The target was a DNA glycosylase from Bacillota.

Target sequence: MIRNILPPVVDEHTRVLIVGSMPGVQSLEKQQYYGHPRNHFWRIIGSITNHAVPESYEERLQLVRQHGIGLWDVIQSCERIGSLDSKIKNEIPNDFIELFTRFPQIEAVFFNGTKAYDVFQKKIGFELLTGREYYKMPSTSPVPGRNIKTFEQKVEIWRMLEKYI

Starting minibinder: QRRPLTPHERYERMAKRAAGLIKLFRRGKVKSLRQFRHVAILFRINVREALRGVRQSPVRPGENRRYLARLEREFRRAVRGFRRRLAAQ

Structure prediction before any mutation:
């Protein structure tokens, strides 16, 4: 059993929530969202917000909070060997019903990758997001796959965040 | 930047959110008393905000009030079904 120890990054100003599947091994070890050096997430945020990516994780969190960007993952606990999304099974989801009760001002959800999108649909249901917008985004992870997008291609797609920040 | 919703847009968005919560019940996605309590809070919030939008908008207010009344009836039915399941345990 692997547990997601990362708390949600949300507050009363959060307009958009970015939702991953489950943190990788390095992210859990560092206790940091998207902590793998090759993950494009923070560079994408820097590009979209027109800010240099802070070296400090706490400053990175301030950057997303300042722009109304929240962070969480769909999976609270699961079974997994290694860091690969394809190896995740027996998922127990986070309580998004409670989250939206506490933060009803969140207008949109950006799923970081197909696994997050699929688990949310299966375990929670997109009915919870009726009246909110939601999008399946290309994963920021460096995981190999067919038709891997470049950083520039990912930034162009992720620029949809600008609608909400 | 997102602009504030007009009163009619508030009605539309909040009524949709309320309808979505009823669908959660119908699909069996509400499984615990804790989840039920949160859904009930959300439903009340969404309907109150939708009704506020109806009161502040000239767009079809009678029709929109009747739709919200229907959503409230549907939610009460879903709640009764949930409570019966809990009592049978």
């Amino acid at each position: 059993m692997i547990r997601n120890i990362l708390p949600p990054v949300v507050d009363e100003h959060t307009r958009v929530l970015i939702v991953g599947s489950m943190p990788g091994v390095q992210s859990l070890e560092k206790q940091q969202y998207y902590g793998h050096p090759r993950n494009h997430f923070w560079r994408i945020i820097g590009s979209i917000t027109n800010h240099a990516v802070p070296e400090s994780y706490e400053e990175r969190l301030q950057l997303v909070r300042q722009h109304g960007i929240g962070l969480w993952d769909v999976i609270q606990s699961c079974e997994r060997i290694g860091s690969l999304d394809s190896k995740i099974k027996n998922e127990i989801p986070n309580d998004f019903i409670e989250l939206f009760t506490r933060f009803p001002q969140i207008e949109a959800v950006f799923f970081n990758g197909t696994k997050a999108y699929d688990v949310f649909q299966k375990k929670i249901g997109f009915e919870l997001l009726t009246g909110r917008e939601y999008y399946k985004m290309p994963s920021t992870s460096p995981v190999p796959g067919r038709n891997i997008k470049t950083f520039e291609q990912k930034v162009e797609i992720w620029r949809m965040l600008e609608k909400y920040i | 930047q997102r602009r504030p919703l007009t009163p009619h847009e508030r009605y539309e968005r909040m009524a949709k959110r309320a309808a979505g919560l009823i669908k959660l019940f119908r699909r069996g996605k509400v499984k615990s008393l804790r989840q039920f309590r949160h859904v009930a809070i959300l439903f009340r919030i969404n309907v109150r905000e939708a009704l506020r939008g109806v009161r502040q908008s000239p767009v079809r207010p009678g029709e929109n009030r009747r739709y919200l009344a229907r959503l409230e009836r549907e939610f009460r039915r879903a709640v009764r079904g949930f409570r019966r399941r809990l009592a049978a345990q």

Every structure and outcome here was predicted computationally, and none was confirmed by experiment.

## Mutant 1

The pair p.Arg2Tyr + p.Leu42Val was disfavored by the calculation relative to the starting design, the first incumbent. In the binder's N-terminal loop, Arg2 had formed a salt bridge with target Glu107 and leaned on Tyr164, whereas the uncharged tyrosine only grazed target Arg15 and Glu107. On binder helix 2, the shorter valine met target Thr101 instead of Phe100. Either loss could have mattered.

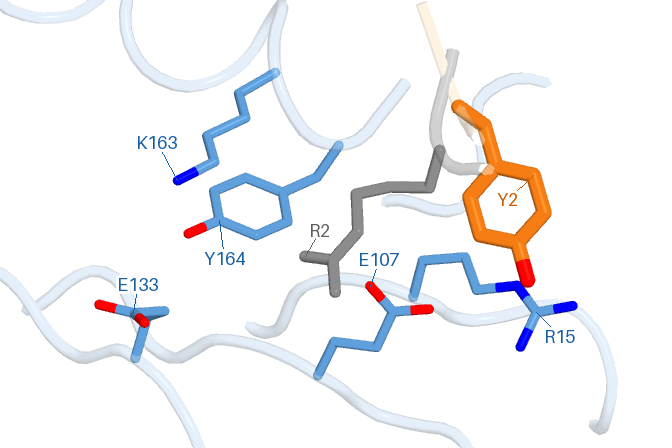
The p.Arg2Tyr edit near target Arg15, Glu107 and Tyr164, with the old side chain gray, the new one orange and target residues blue. Dashes in these pictures mark polar contacts in a single prediction; some don't hold up in repeat predictions, and the text doesn't count them.

## Mutant 2

On binder helix 1, p.Arg17Tyr was predicted to weaken binding. Arginine had lain against target Gly131 and Arg132 while hydrogen bonding to the backbone of Pro104 and Gly131. Tyrosine kept the packing but lost the bonds, and binder Lys29 also released the backbone of target Lys122. Arginine's long reach and hydrogen-bond donors apparently outweighed any repulsion from the nearby target Arg132.

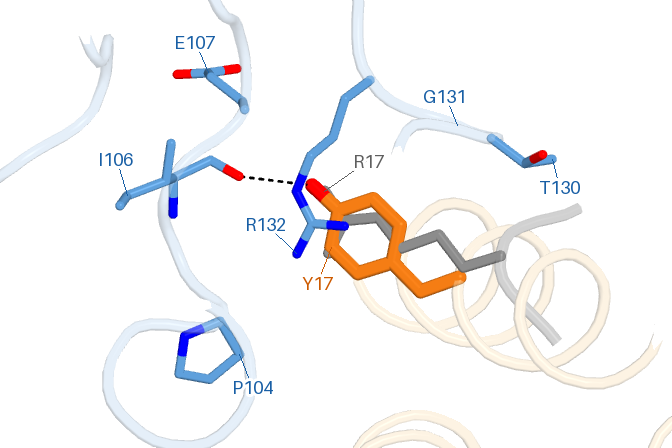
The p.Arg17Tyr edit beside target Pro104, Gly131 and Arg132.

## Mutant 3

Taken alone, p.Leu42Val was predicted to be deleterious. The side chain again traded target Phe100 for Thr101, and binder Ile41 lost its own contact with that threonine. Valine, shorter and branched close to the backbone, probably could not reach the hydrophobic surface that leucine had covered.

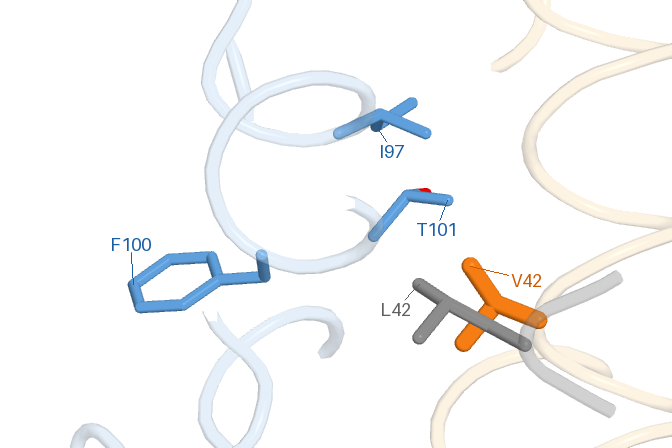
The p.Leu42Val edit with target Ile97, Phe100 and Thr101.

## Mutant 4

The calculation strongly disfavored p.Arg17His + p.Arg34Lys. In the incumbent, Arg17 bonded to the target backbone, and Arg34 on helix 2 formed salt bridges with target Asp95 and Glu98. The mutant could not be placed reliably, so its contacts were unknown. Histidine's shorter reach or lysine's lack of a forked guanidinium group might have been responsible.

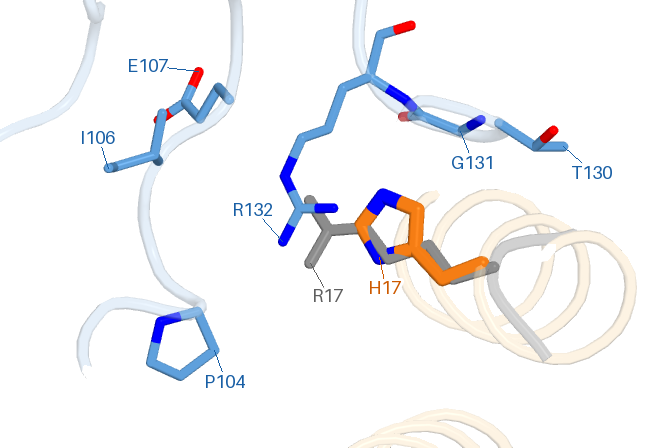
The p.Arg17His edit among target Pro104, Gly131 and Arg132.

## Mutant 5

A large loss of binding was predicted for p.Arg17Ser + p.Gly20His, both on helix 1. No trustworthy binding mode emerged. Serine was presumably too short to replace arginine's backbone bonds, while histidine added bulk where binder Gly20 had just skimmed target Glu127 and Thr130. The two effects could not be separated.

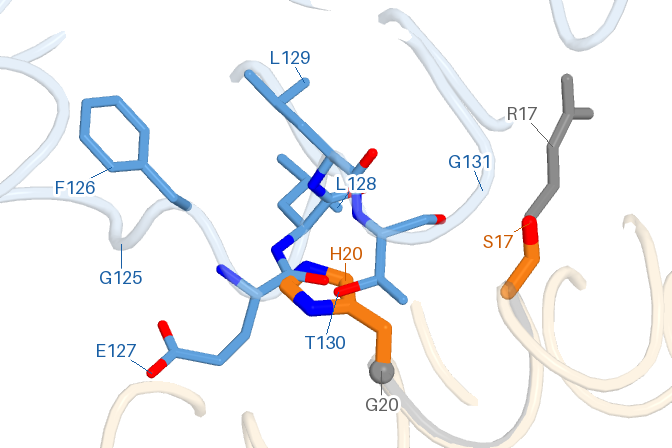
The p.Arg17Ser + p.Gly20His mutant laid onto the incumbent's pose, near target Glu127, Thr130 and Gly131.

## Mutant 6

The single edit p.Gly20Ser was disfavored by the calculation. Serine settled against target Glu127 and Thr130 and hydrogen bonded to the latter, which binder Arg17 now engaged too. However, Arg17 lost its bond to target Pro104, and binder Leu24 came away from target Glu127 and Leu128. Even a small side chain here seemed to disturb the seating of helix 1, costing more than its new contacts returned.

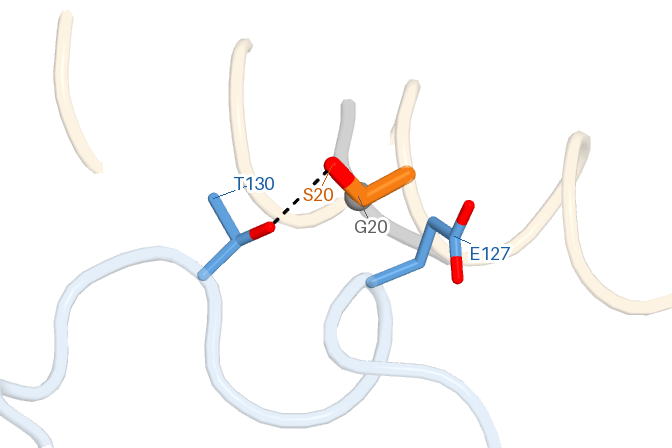
The p.Gly20Ser edit opposite target Glu127 and Thr130.

## Mutant 7

On helix 2, p.Ile45Arg was predicted to strengthen binding, and this mutant became the incumbent. Isoleucine had made no consistent contact with the target. Arginine reached target Pro104 and hydrogen bonded to the backbone of Thr101, although binder Arg2 slipped off target Tyr164. The longer side chain likely brought an idle position into the interface.

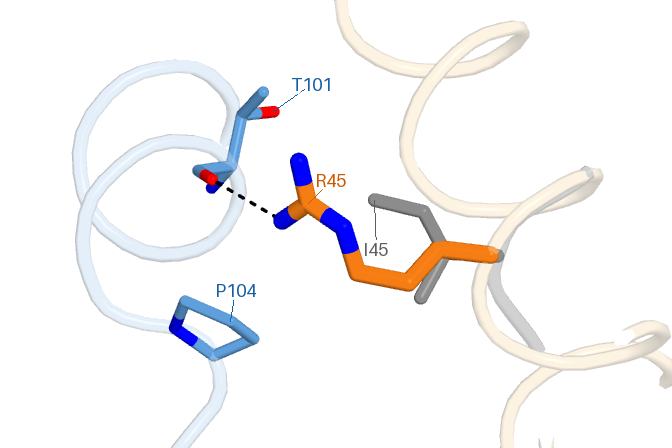
The p.Ile45Arg edit with target Thr101 and Pro104.

## Mutant 8

Against the new incumbent, p.Arg17Leu + p.Arg45Thr was predicted to be highly deleterious. Both binder arginines had engaged target Pro104, Arg17 through a backbone hydrogen bond and Arg45 through packing. Without them, the binder's placement was uncertain. Two shorter side chains plausibly left that target loop with little to hold it.

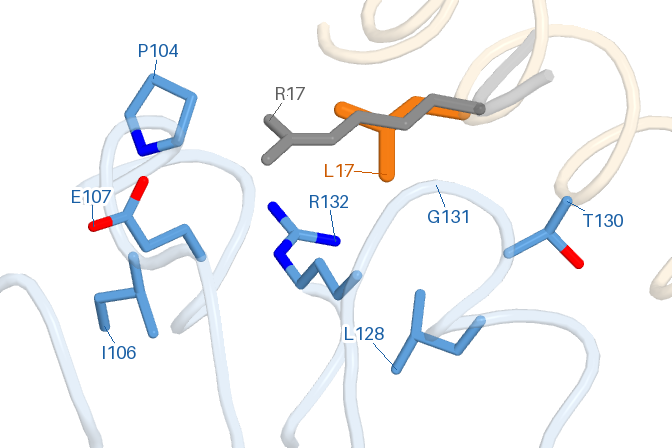
The p.Arg17Leu edit near target Pro104, Gly131 and Arg132.

## Mutant 9

The edit p.Arg45Met was predicted to be neutral, so the incumbent kept Arg45. Methionine still rested on target Pro104 but gave up the bond to Thr101, while binder Arg2 regained target Tyr164. Reaching the proline with a long side chain may have mattered more than the hydrogen bond, or the recovered contact may have compensated.

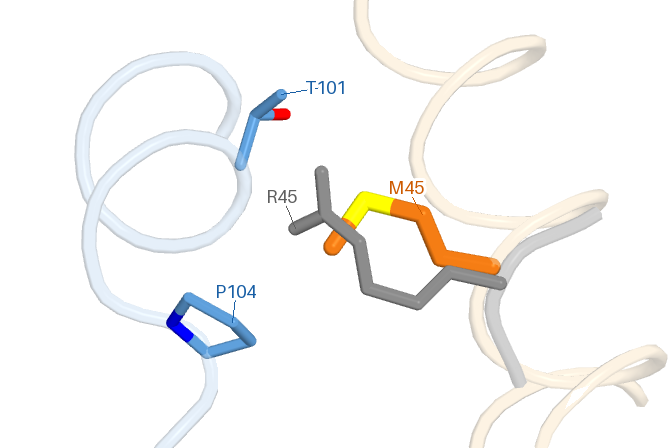
The p.Arg45Met edit beside target Thr101 and Pro104.

## Mutant 10

Combining p.Gln1Ile + p.Gly20Tyr was predicted to weaken binding greatly. The binder's terminal Gln1 had only brushed target Lys163 and Ile165, and its Gly20 had lain close to target Glu127 and Thr130. The mutant gave no dependable complex to inspect. Crowding by the tyrosine ring would fit the serine and histidine results, though the terminal edit could not be ruled out.

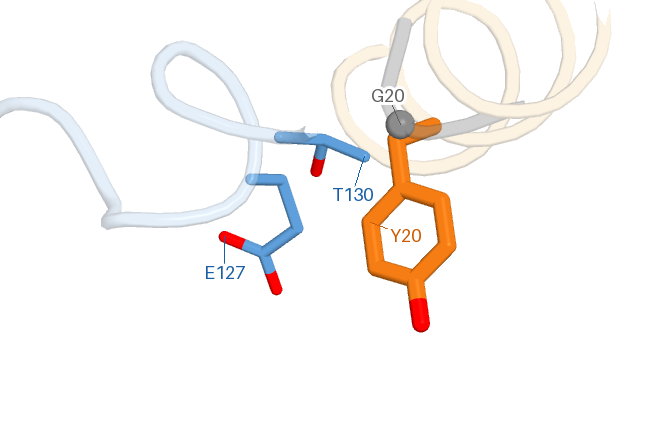
The p.Gly20Tyr edit with target Glu127 and Thr130.

## Mutant 11

The pair p.Arg17Phe + p.His38Ala was heavily disfavored by the calculation. In the incumbent, His38 on helix 2 lay against target Ile97 and Glu98, and Arg17 bonded to the backbone of target Pro104. Alanine offered little packing surface and phenylalanine no side-chain donor. Both could have contributed, but the modelled arrangement was too uncertain to tell.

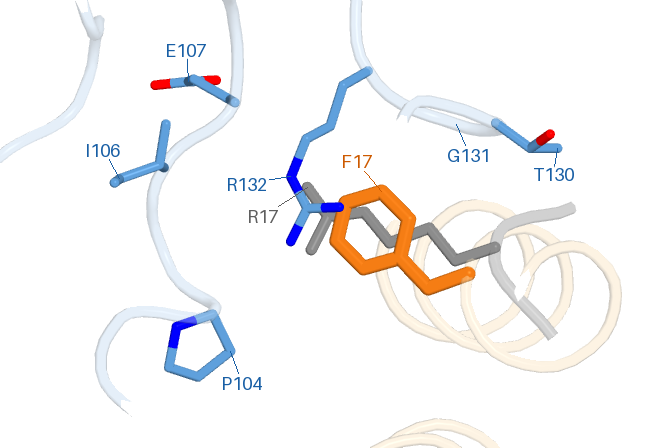
The p.Arg17Phe edit among target Pro104, Gly131 and Arg132.

## Mutant 12

The prediction for p.Arg17His + p.Ile41Glu was strongly deleterious. Histidine stayed against target Gly131 and Arg132 but lacked the bond to Pro104. On binder helix 2, glutamate touched target Thr101 as isoleucine had. The contacts changed too little to explain so large a drop fully, though putting a carboxylate in a hydrophobic side chain's place may have compounded the lost bond.

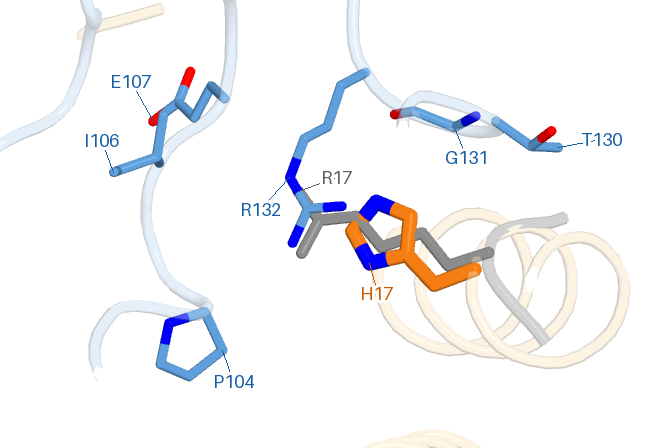
The p.Arg17His edit beside target Pro104, Gly131 and Arg132.

## Mutant 13

The calculation strongly favored p.Lys29Thr + p.Leu42Met, and both edits passed into the incumbent. In the loop after binder helix 1, lysine had bonded to the backbone of target Lys122; threonine instead lay against target Ile124 and bonded to its backbone. The flexible methionine kept leucine's contacts with target Phe100 and Thr101 and added Ile97.

Binder Arg27 also shifted its packing from target Glu127 to Gly125 and gained bonds to the backbone of target Gln121 and Lys122. A better-seated loop, fuller hydrophobic packing or both could have produced the gain.

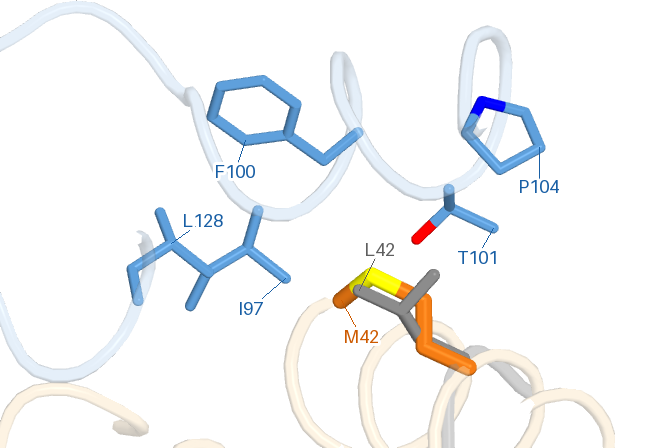
The p.Leu42Met edit with target Ile97, Phe100 and Thr101.

## Mutant 14

Together, p.Phe25Leu + p.Thr29Phe were predicted to be beneficial and were carried forward. The new phenylalanine spread across target Lys123, Ile124 and Gly125, and binder Leu24 picked up target Ile97. Threonine's hydrogen bond disappeared, as did the recently gained contacts of binder Arg27. Broad aromatic packing may have more than replaced these. Position 25 on helix 1 had no lasting target contact with either side chain, but an indirect effect remained possible.

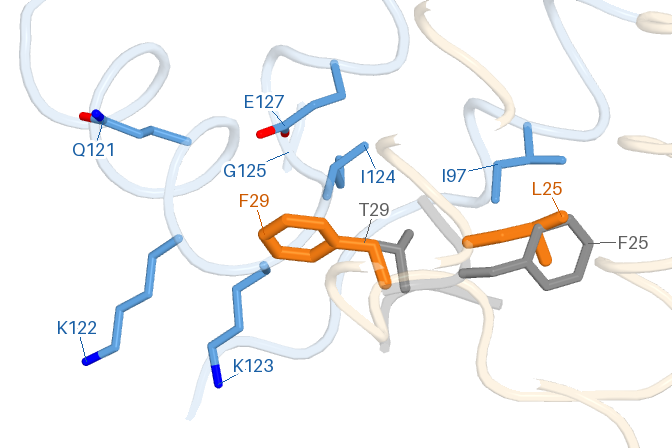
The p.Phe25Leu + p.Thr29Phe edits with target Ile97, Lys123, Ile124 and Gly125.

## Mutant 15

Predicted binding was essentially unchanged by p.Arg27Lys + p.Gln35Met, and the incumbent stood. On helix 1, lysine preserved arginine's packing and salt bridge with target Glu127. On helix 2, methionine covered target Ile97 as glutamine had. Each replacement seemed to retain the useful feature, a positive charge in one case and a similar length in the other.

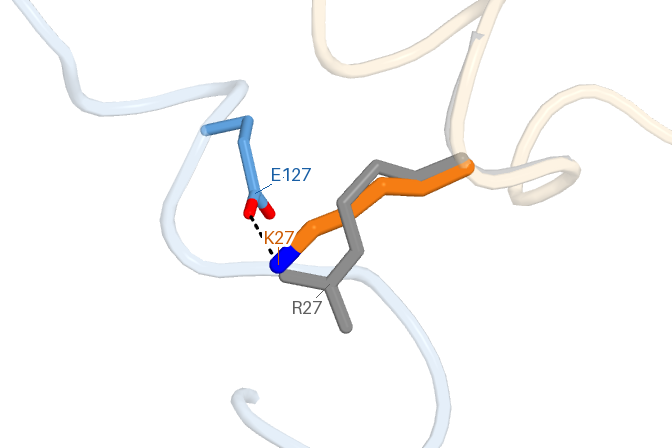
The p.Arg27Lys edit next to target Glu127.

## Mutant 16

The calculation neither favored nor disfavored p.Lys16Arg, which was not kept. From helix 1, both side chains made only glancing contact with target Thr130 and Gly131, so exchanging one positive residue for another probably offered the target nothing new.

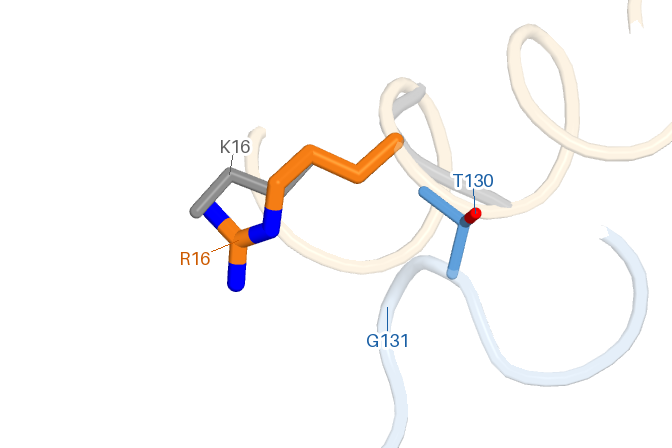
The p.Lys16Arg edit near target Thr130 and Gly131.

## The final design and the target's preferences

The best design overall was mutant 14, which differed from the start by p.Phe25Leu + p.Lys29Phe + p.Leu42Met + p.Ile45Arg. The calculation strongly favored it over the starting design, and its interface was predicted with confidence.

Final sequence: QRRPLTPHERYERMAKRAAGLIKLLRRGFVKSLRQFRHVAIMFRRNVREALRGVRQSPVRPGENRRYLARLEREFRRAVRGFRRRLAAQ

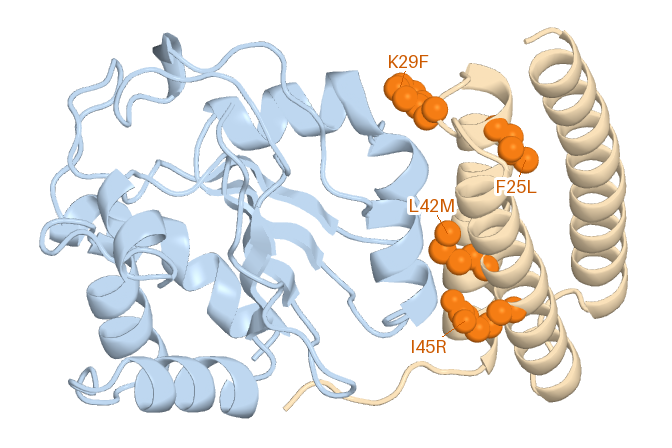
The whole final complex, with the target pale blue, the binder pale orange and side chains that differ from the start as orange spheres.

On binder helix 1, the predictions favored arginine at position 17, bonded to the backbone of target Pro104, and glycine at 20. Binder Lys23 and Leu24 lay against target Glu127, with the leucine also reaching Ile97 and Leu128, and either arginine or lysine at binder position 27 paired with that glutamate. In the following loop, the preferred design put phenylalanine at 29 across target Lys123 to Gly125.

On helix 2, they favored a long hydrophobic side chain at 42 that reached target Phe100, and arginine or methionine at 45 against target Pro104. Binder residues 35, 38, 39 and 41 completed the packing around target Ile97, Glu98 and Thr101. Salt bridges tied binder Arg34 to target Asp95 and Glu98, and binder Arg2 to target Glu107. Support for binder Leu25, Phe29 and Met42 came only from paired edits.

The changes most clearly disfavored were replacing the binder's Arg17, adding a side chain at 20 and shortening 42 to valine. Edits at binder positions 1, 2, 34, 38 and 41 fared poorly only alongside one of those changes, so their own cost remained unresolved.